Q: What surface of the target, a bacterial nucleoside 2-deoxyribosyltransferase, does this antibody Fv cover?

Target: MEKAYISISFKNRKKLDAEISALKEVLQKHNIRPQVFVDEYVFSPEQEKEMMEQATKDISESSLLIAELTEKAIGVGIEVGYAAALKIPVLYVKHKNAEYSKTIGGLSAKVISYENTEDLKKQLDQYLNLN

Starting antibody: VH: EVQLVESGGGLVQPGGSLRLSCAASGFTISDYVIHWVRQAPGKGLEWVAEFYALANRAYYADSVKGRFTISADTSKNTAYLQMNSLRAEDTAVYYCARGHDNWSLIFAGKYLAYWGQGTLVTVSS VL: DIQMTQSPSSLSASVGDRVTITCRASQSIYNRLAWYQQKPGKAPKLLIYSATTLQSGVPSRFSGSRSGTDFTLTISSLQPEDFATYYCQQVSNFPRTFGQGTKVEIK

Predicted structure:
């Protein structure tokens, strides 16, 4: 089964339960396994090297990276850069009212600027139908 | 011009080993997913393996898992299929193939847009 | 494994005929399906990907469609160069399984 790596900052994860559920629902409909990295692991502050080694390994095993960047996060930006270097497609997902990052957009195959979770699901479904 | 040229096929006894090569030109082999697909004489197509060298990611059909290893040498722009413990049922024409050109498509690497001419492997006593 | 059942296994047709070949997946593969053409002694050639998208350089008489797990390749007006064997392949999951093929022969 193809895998999508969902990149989201640890800080922002708890604010976006509905949005992450929406992403998972559509990915699963398309036979793509969603992986929310921050939900799968617990790393201590001293394990920053181990954490990034695991993240880069998991990205390299993925067919898609979804960057949730409604709020900017350096860690998500680094993961986007890593995926782009491996020619793994990046979907830049943000709420329509959030500030746009030109550098992330420039590395992304698609930008999904969503109004609500129904709109997010519609746009992701449309992208996956064409790709 | 994108080209793939297989070589290394031949006659081998059961239990033997053979290494197939897939020489690529017109693209950098590590940037794309490379597949091996085989076709037994008079039969249909069977997917064997796929490899994405840039990500060091490989997958195999159950019928060959543990016996075949796909790899690449980026300095030679060549992919390989190492076939060990060969069986009569491995007799086939082996094709290497490359995924589609569009890196932004999730499944593009799985659609086989370019194919080599094939190389025959015969496993017989 | 996802099985791809292709029908018919062979057909005879004349130049100019409309030809329809079907493939059924044993489970949902969404639109993750390709069609290939293979002539004797040659490698397969990609015709259609993502169930409905025509590969560059493929004549517009070829088209693909999907209804649930049923997929159709249509040749609107058969040409002499279209006599070949056609294969579908699902790429939704491992292994990437092919249908058994449909041989299109001259009537």
């Amino acid at each position: 089964m193809e895998k999508a790596y969902i990149s989201i900052s640890f800080k922002n994860r708890k604010k976006l339960d509905a949005e992450i559920s929406a992403l998972k629902e559509v990915l699963q409909k398309h036979n793509i396994r969603p992986q929310v990295f921050v939900d799968e692991y617990v790393f201590s502050p001293e394990q920053e090297k181990e954490m990034m080694e695991q993240a880069t390994k998991d990205i390299s095993e993925s067919s898609l990276l979804i960057a949730e960047l409604t709020e900017k996060a350096i860690g998500v930006g680094i993961e986007v850069g890593y995926a782009a270097a491996l020619k793994i497609p990046v979907l830049y997902v943000k709420h329509k009212n959030a500030e746009y990052s030109k550098t992330i957009g420039g590395l992304s195959a698609k930008v999904i600027s969503y109004e609500n979770t129904e709109d997010l699901k519609k746009q992701l479904d449309q992208y996956l139908n064409l790709n | 011009e994108v080209q793939l040229v297989e070589s290394g096929g031949g006659l081998v006894q059961p239990g033997g080993s053979l290494r197939l090569s897939c020489a690529a030109s017109g693209f950098t082999i590590s940037d794309y997913v490379i597949h091996w697909v085989r076709q037994a004489p008079g039969k249909g197509l069977e997917w064997v393996a796929e490899f994405y060298a840039l990500a060091n990611r490989a997958y195999y059909a159950d019928s060959v898992k543990g016996r075949f290893t796909i790899s690449a040498d980026t300095s030679k722009n060549t992919a390989y299929l190492q076939m060990n413990s060969l069986r009569a049922e491995d007799t086939a024409v082996y094709y290497c193939a490359r995924g589609h050109d569009n890196w932004s498509l999730i499944f593009a690497g799985k659609y086989l847009a370019y194919w080599g001419q094939g190389t025959l492997v015969t496993v017989s006593s | 494994d996802i099985q791809m059942t292709q029908s018919p296994s062979s057909l005879s047709a004349s130049v100019g005929d409309r030809v329809t070949i079907t493939c059924r997946a044993s489970q949902s593969i969404y639109n993750r399906l390709a069609w290939y053409q293979q002539k004797p002694g040659k490698a397969p050639k990609l015709l259609i990907y993502s169930a409905t998208t025509l590969q560059s350089g493929v004549p517009s008489r070829f088209s693909g469609s999907r209804s649930g797990t049923d997929f159709t390749l249509t040749i609107s007006s058969l040409q002499p160069e279209d006599f070949a064997t056609y294969y579908c392949q699902q790429v939704s999951n491992f292994p990437r399984t092919f249908g058994q093929g449909t041989k299109v022969e001259i009537k």

A: It covers M1 and E2 at the N-terminus, the stretches around N31, S60 and L86, and the C-terminal end from Y127 to N131. Target residues have no prefix, while H: and L: mark the antibody's heavy and light chains, each numbered sequentially. All structures and binding outcomes here are computed, not measured. Each mutant is compared with the parent sequence, the best design so far, and its mutations carry forward only if it does better.

Q: Which way does affinity move with H:A55S and H:R57W?

A: Downward, in the prediction. Serine keeps alanine's contact with S60 and adds a hydrogen bond to its backbone. Tryptophan also bonds there, as arginine does, but loses arginine's bond to the S62 backbone and its contact with E61. A flexible side chain rich in hydrogen-bond donors may suit this stretch better.

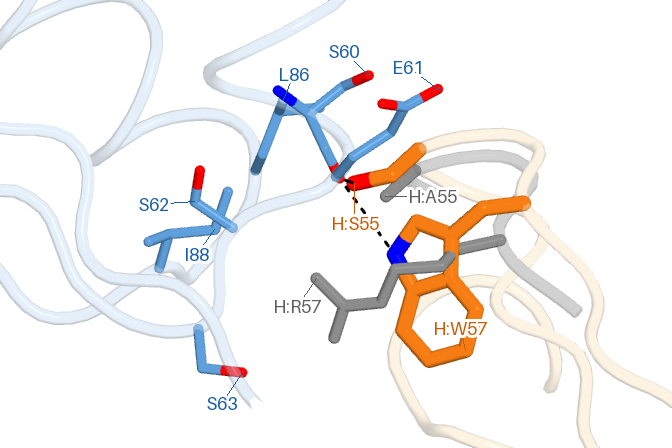
H:R57W and H:A55S near S60, E61 and S62, with old side chains gray, new ones orange and target residues blue. Dashes in these pictures mark polar contacts in a single prediction; the discussion ignores those that don't recur across predictions.

Q: Is H:L54G with H:K110L a gain or a loss for binding?

A: A large predicted loss. In the parent sequence, H:L54 rests against L86 and H:K110 forms a salt bridge with E2. The mutant cannot be placed reliably on the target, so its contacts are unknown, but removing either the hydrophobic side chain or the charge could be costly.

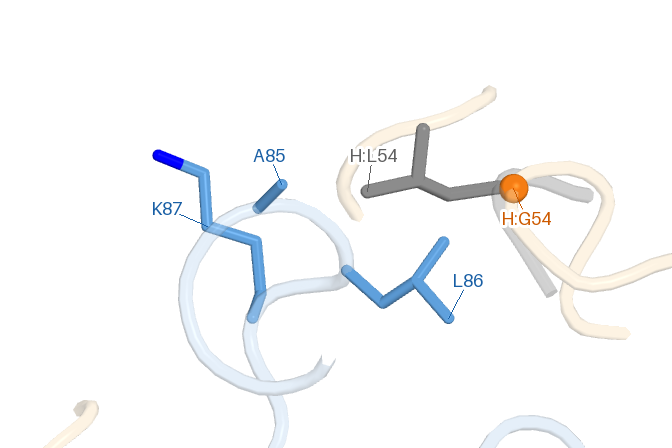
H:L54G beside target residues A85, L86 and K87.

Q: Do H:A55V and H:S104K improve binding?

A: No, predicted binding is worse. Valine touches L86 as well as S60, and lysine keeps the bond that the backbone of H:S104 makes to Y127. However, H:R57 loses its bond to the S62 backbone, perhaps because the branched valine nudges their shared loop.

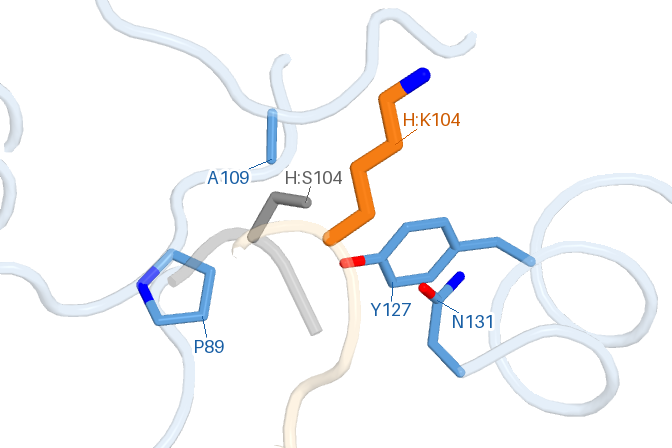
H:S104K with target residues P89, Y127 and N131.

Q: Is the effect of H:K110R and L:S92R on affinity positive, negative or null?

A: Strongly negative, as modelled. H:R110 preserves the salt bridge with E2, while L:R92 trades serine's hydrogen bond to N31 for one to the K29 backbone. Other contacts appear at P89, K29 and L130, but H:Y52 lets go of L86, H:F107 of E2 and L:S28 of N31. The larger side chains seem to shift the whole fit.

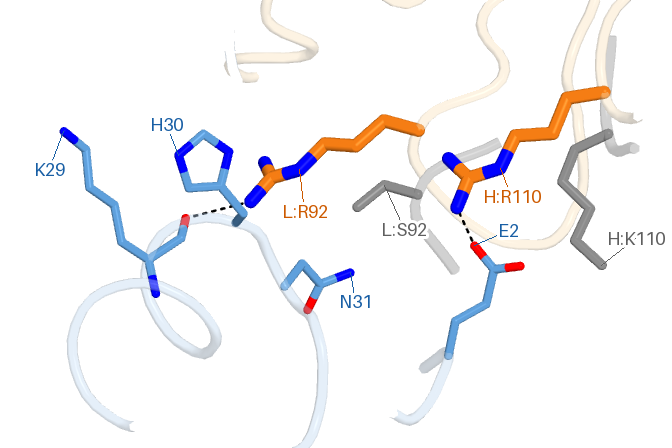
L:S92R and H:K110R with target residues E2, K29, H30 and N31.

Q: Where do H:I106M and L:R32L take affinity?

A: Far downward, the prediction says. H:I106 normally nestles against L64 and Y127, and L:R32 bonds to the L128 backbone. No dependable arrangement emerges for the mutant. Leucine's side chain cannot donate that hydrogen bond, and methionine may fit the hydrophobic patch less well.

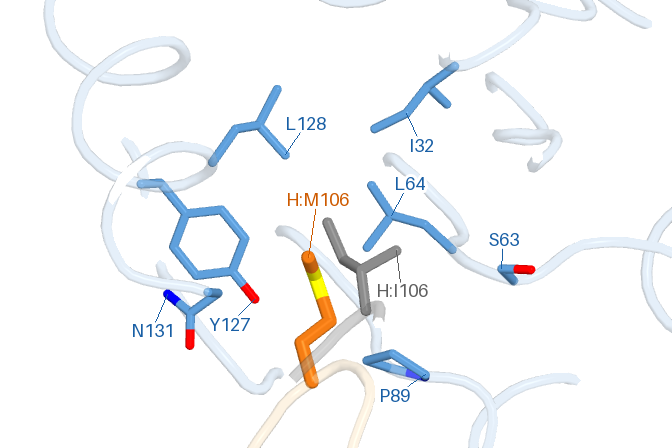
H:I106M among target residues I32, L64, P89 and Y127.

Q: Does binding gain or lose from H:L54W and H:S104D?

A: It is expected to lose heavily. The original residues meet L86 and Y127, respectively, but the mutant's position is too uncertain to show what replaces those contacts. Either tryptophan's bulk or aspartate's charge might be responsible.

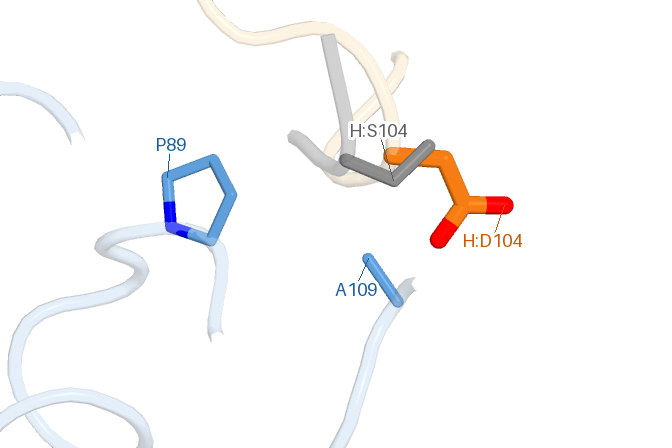
H:S104D near target residue P89.

Q: Does pairing H:A55V with L:N93L help binding?

A: No, computed binding is much worse. Valine again touches S60 and L86. Leucine gives up asparagine's bond to the M1 backbone and lies against M1 and N31. H:R57 loses its S62 bond, as in the other valine mutant, and H:Y52 loses its bond to L86. That suggests a disturbed heavy-chain loop, though it does not separate the two mutations.

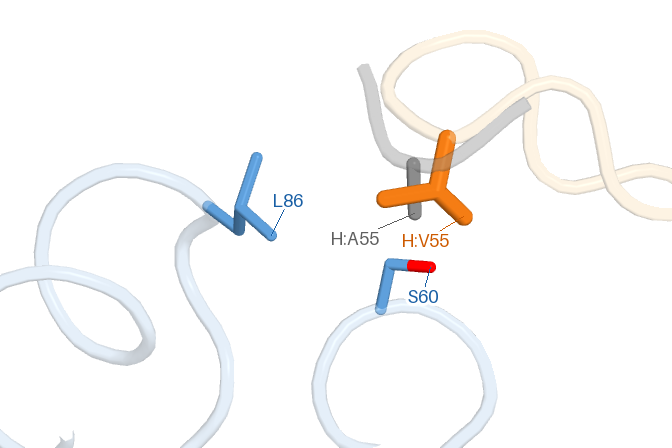
H:A55V beside target residues S60 and L86.

Q: What is the effect of H:A55M with H:I106F: positive, negative or null?

A: Sharply negative for predicted affinity. Alanine against S60 and isoleucine against L64 and Y127 both give way to larger residues. Crowding is plausible, but there is no trustworthy model of the complex to confirm it.

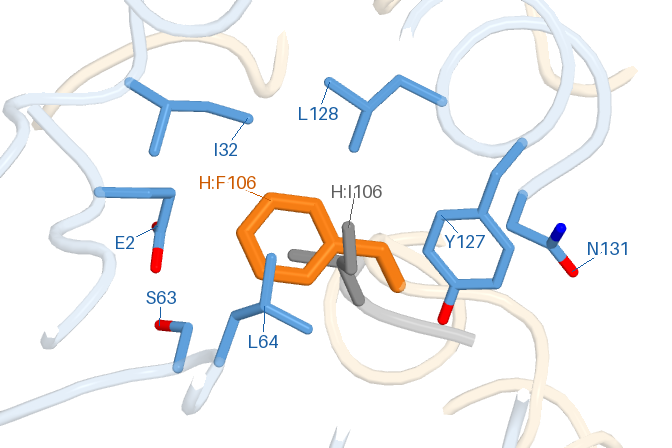
H:I106F among target residues E2, I32, L64 and Y127.

Q: In which direction do H:Y52G and L:R96P move affinity?

A: Steeply downward, by prediction. They remove the side chains that hydrogen-bond to the L86 backbone and form a salt bridge with E2. Glycine and proline could also reshape their loops, though how this mutant sits on the target is unresolved.

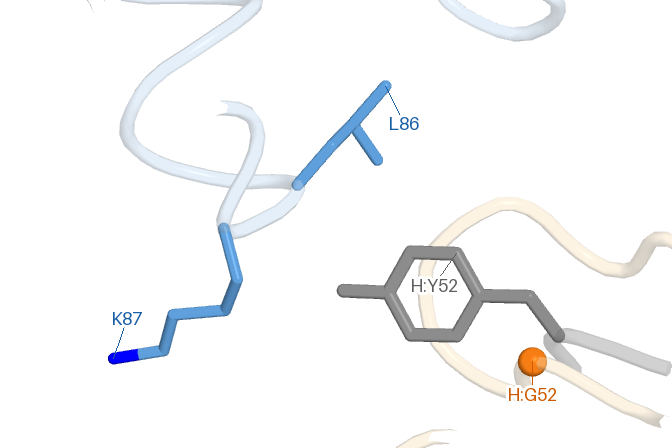
H:Y52G beside target residues L86 and K87.

Q: Is H:L105V with L:V91Q a gain or a loss?

A: Seemingly neither: predicted binding is about the same, so the parent sequence stays. The shorter H:V105 loses leucine's contact with N131, and neither residue at L:91 engages the target steadily. L:F94 picks up E2, while L:Y30 loses its hydrogen bond to N129. These changes may be minor, or may cancel out.

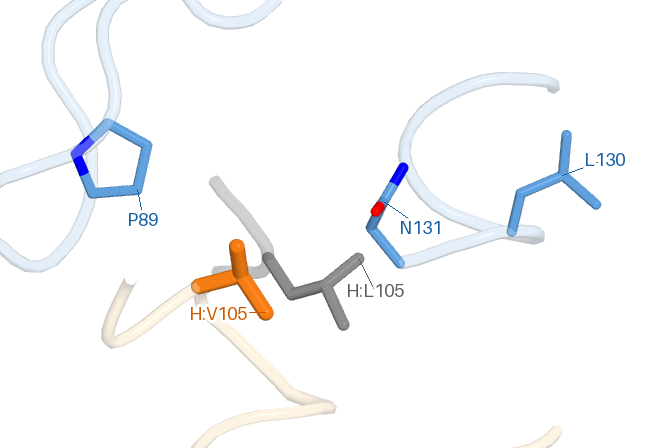
H:L105V near target residues P89, L130 and N131.

Q: Do H:Y52F and H:W103A improve binding?

A: Yes, predicted binding improves, and this mutant becomes the parent sequence. Phenylalanine lacks tyrosine's bond to the L86 backbone and only grazes L86 and K87. Alanine abandons tryptophan's contacts with K87 and P89, and L:N31 loses its bond to N129. The gain is a backbone-to-backbone hydrogen bond between H:A108 and N131. These contacts hardly explain the result, though removing the bulky tryptophan may let its loop settle better.

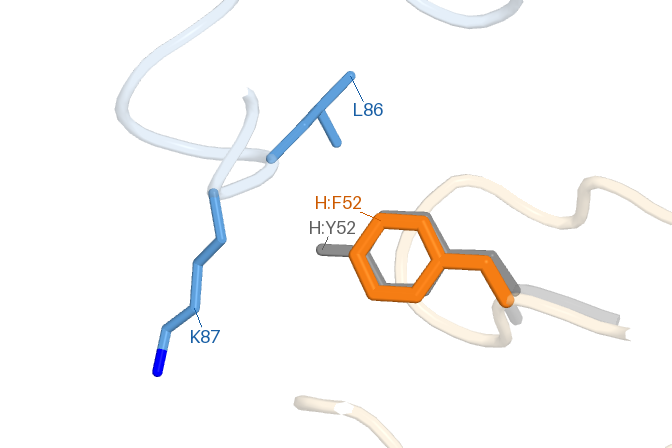
H:Y52F beside target residues L86 and K87.

Q: Is the effect of H:I106R and L:R32Y positive, negative or null?

A: Very negative, as computed. H:I106 now lies against L64 and P89, whereas arginine meets I32 and S63 and forms a salt bridge with E2. Tyrosine keeps the bond L:R32 makes to H30, but not the one to the L128 backbone. The bonds from H:R57 to S60 and H:A108 to N131 also disappear. The new charge pair apparently cannot repay these losses.

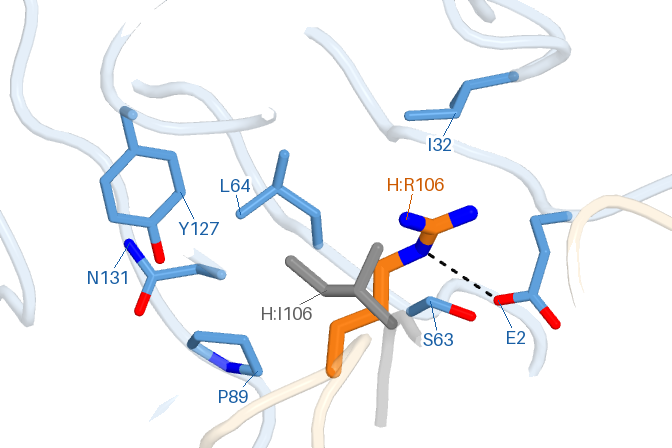
H:I106R among target residues E2, I32, S63, L64 and P89.

Q: Which way does affinity go with H:F52Y and L:N93L?

A: Upward, in the prediction, and both mutations join H:W103A in the parent sequence. The restored tyrosine bonds to the L86 backbone again. Leucine exchanges the bond to the M1 backbone for contact with N31 while still touching M1, which L:F94 now reaches too. Either mutation could be responsible, and the poor result of L:N93L alongside H:A55V suggests that context matters.

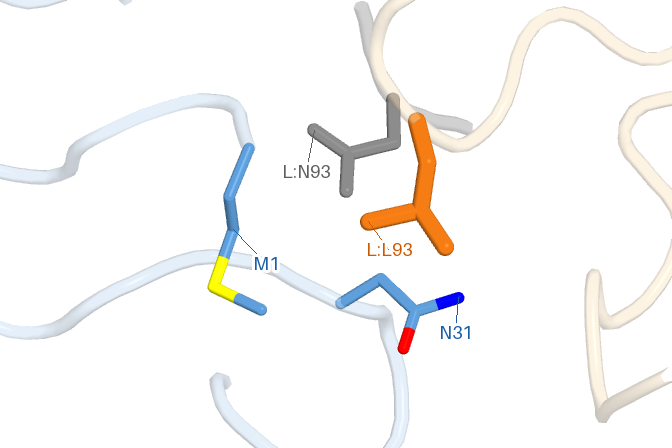
L:N93L beside target residues M1 and N31.

Q: Is H:A108D with L:L93N a gain or a loss?

A: A large loss in modelled binding. Alanine only brushes N131, and aspartate finds no lasting partner on the target. Asparagine recovers its bond to the M1 backbone but loses leucine's contact with N31. The cost may come from an unpaired charge, the reduced packing or both.

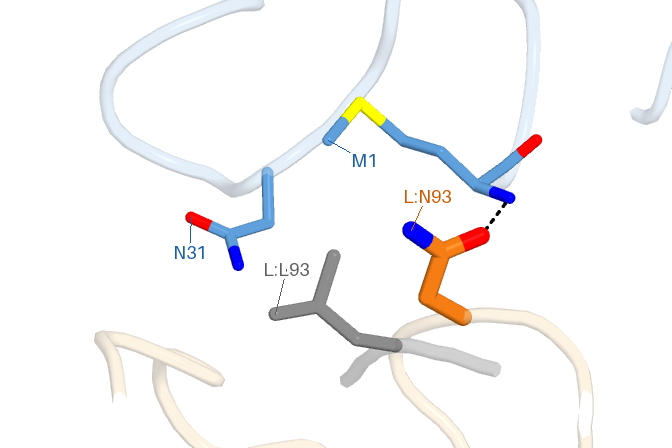
L:L93N beside target residues M1 and N31.

Q: Do H:I106T and L:R96T strengthen binding?

A: No, they are predicted to weaken it greatly. In the parent sequence, H:I106 touches E2 and L64, and L:R96 forms a salt bridge with E2. The mutant has no reliable placement, but threonine offers less hydrophobic surface than isoleucine and none of arginine's charge, so both sites may suffer.

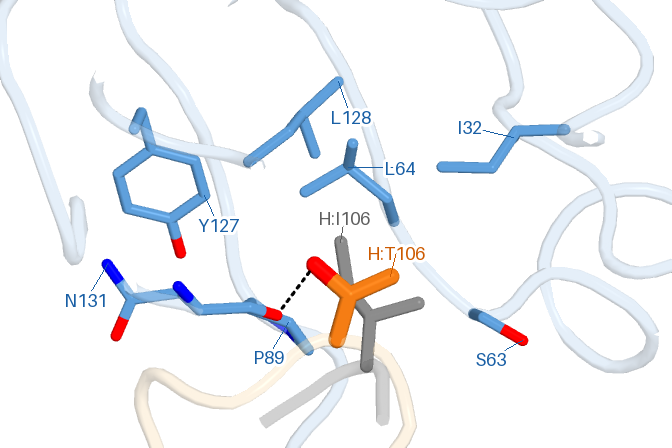
H:I106T among target residues I32, S63, L64 and P89.

Q: Which design is best overall?

A: The one carrying H:W103A and L:N93L, with H:Y52 restored. Its predicted binding is far better than that of the starting antibody.

Final antibody: VH: EVQLVESGGGLVQPGGSLRLSCAASGFTISDYVIHWVRQAPGKGLEWVAEFYALANRAYYADSVKGRFTISADTSKNTAYLQMNSLRAEDTAVYYCARGHDNASLIFAGKYLAYWGQGTLVTVSS VL: DIQMTQSPSSLSASVGDRVTITCRASQSIYNRLAWYQQKPGKAPKLLIYSATTLQSGVPSRFSGSRSGTDFTLTISSLQPEDFATYYCQQVSLFPRTFGQGTKVEIK

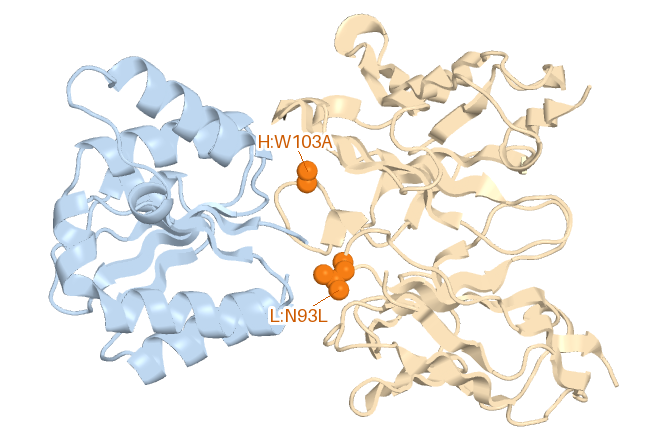
The whole final complex, with the target pale blue, the antibody pale orange and the side chains that differ from the start as orange spheres.

Q: What does this target want from a binder?

A: The predictions favor hydrophobic packing accompanied by hydrogen bonds, often to the target's backbone. H:I106 and H:F107 supply branched and aromatic surfaces for L64, I32 and E2, while L:L93 and L:F94 cover M1 and the positive L:R96 pairs with E2. Hydrogen-bond donors suit the backbone sites: H:Y52 at L86, H:R57 at S60 and S62, and L:R32 at L128. The small, polar L:S92 meets N31, the aromatic L:Y30 spans K29, H30 and N129, the aliphatic H:L54 rests on L86, and the acidic H:D31 pairs with K87. At H:103, a small side chain is enough.

The predictions disfavor mutants that enlarge H:A55, replace H:I106 or H:L54, strip the positive charges near E2, put arginine at L:92 or add aspartate at H:104 or H:108. Because every mutant changes two residues, each of these preferences is an inference.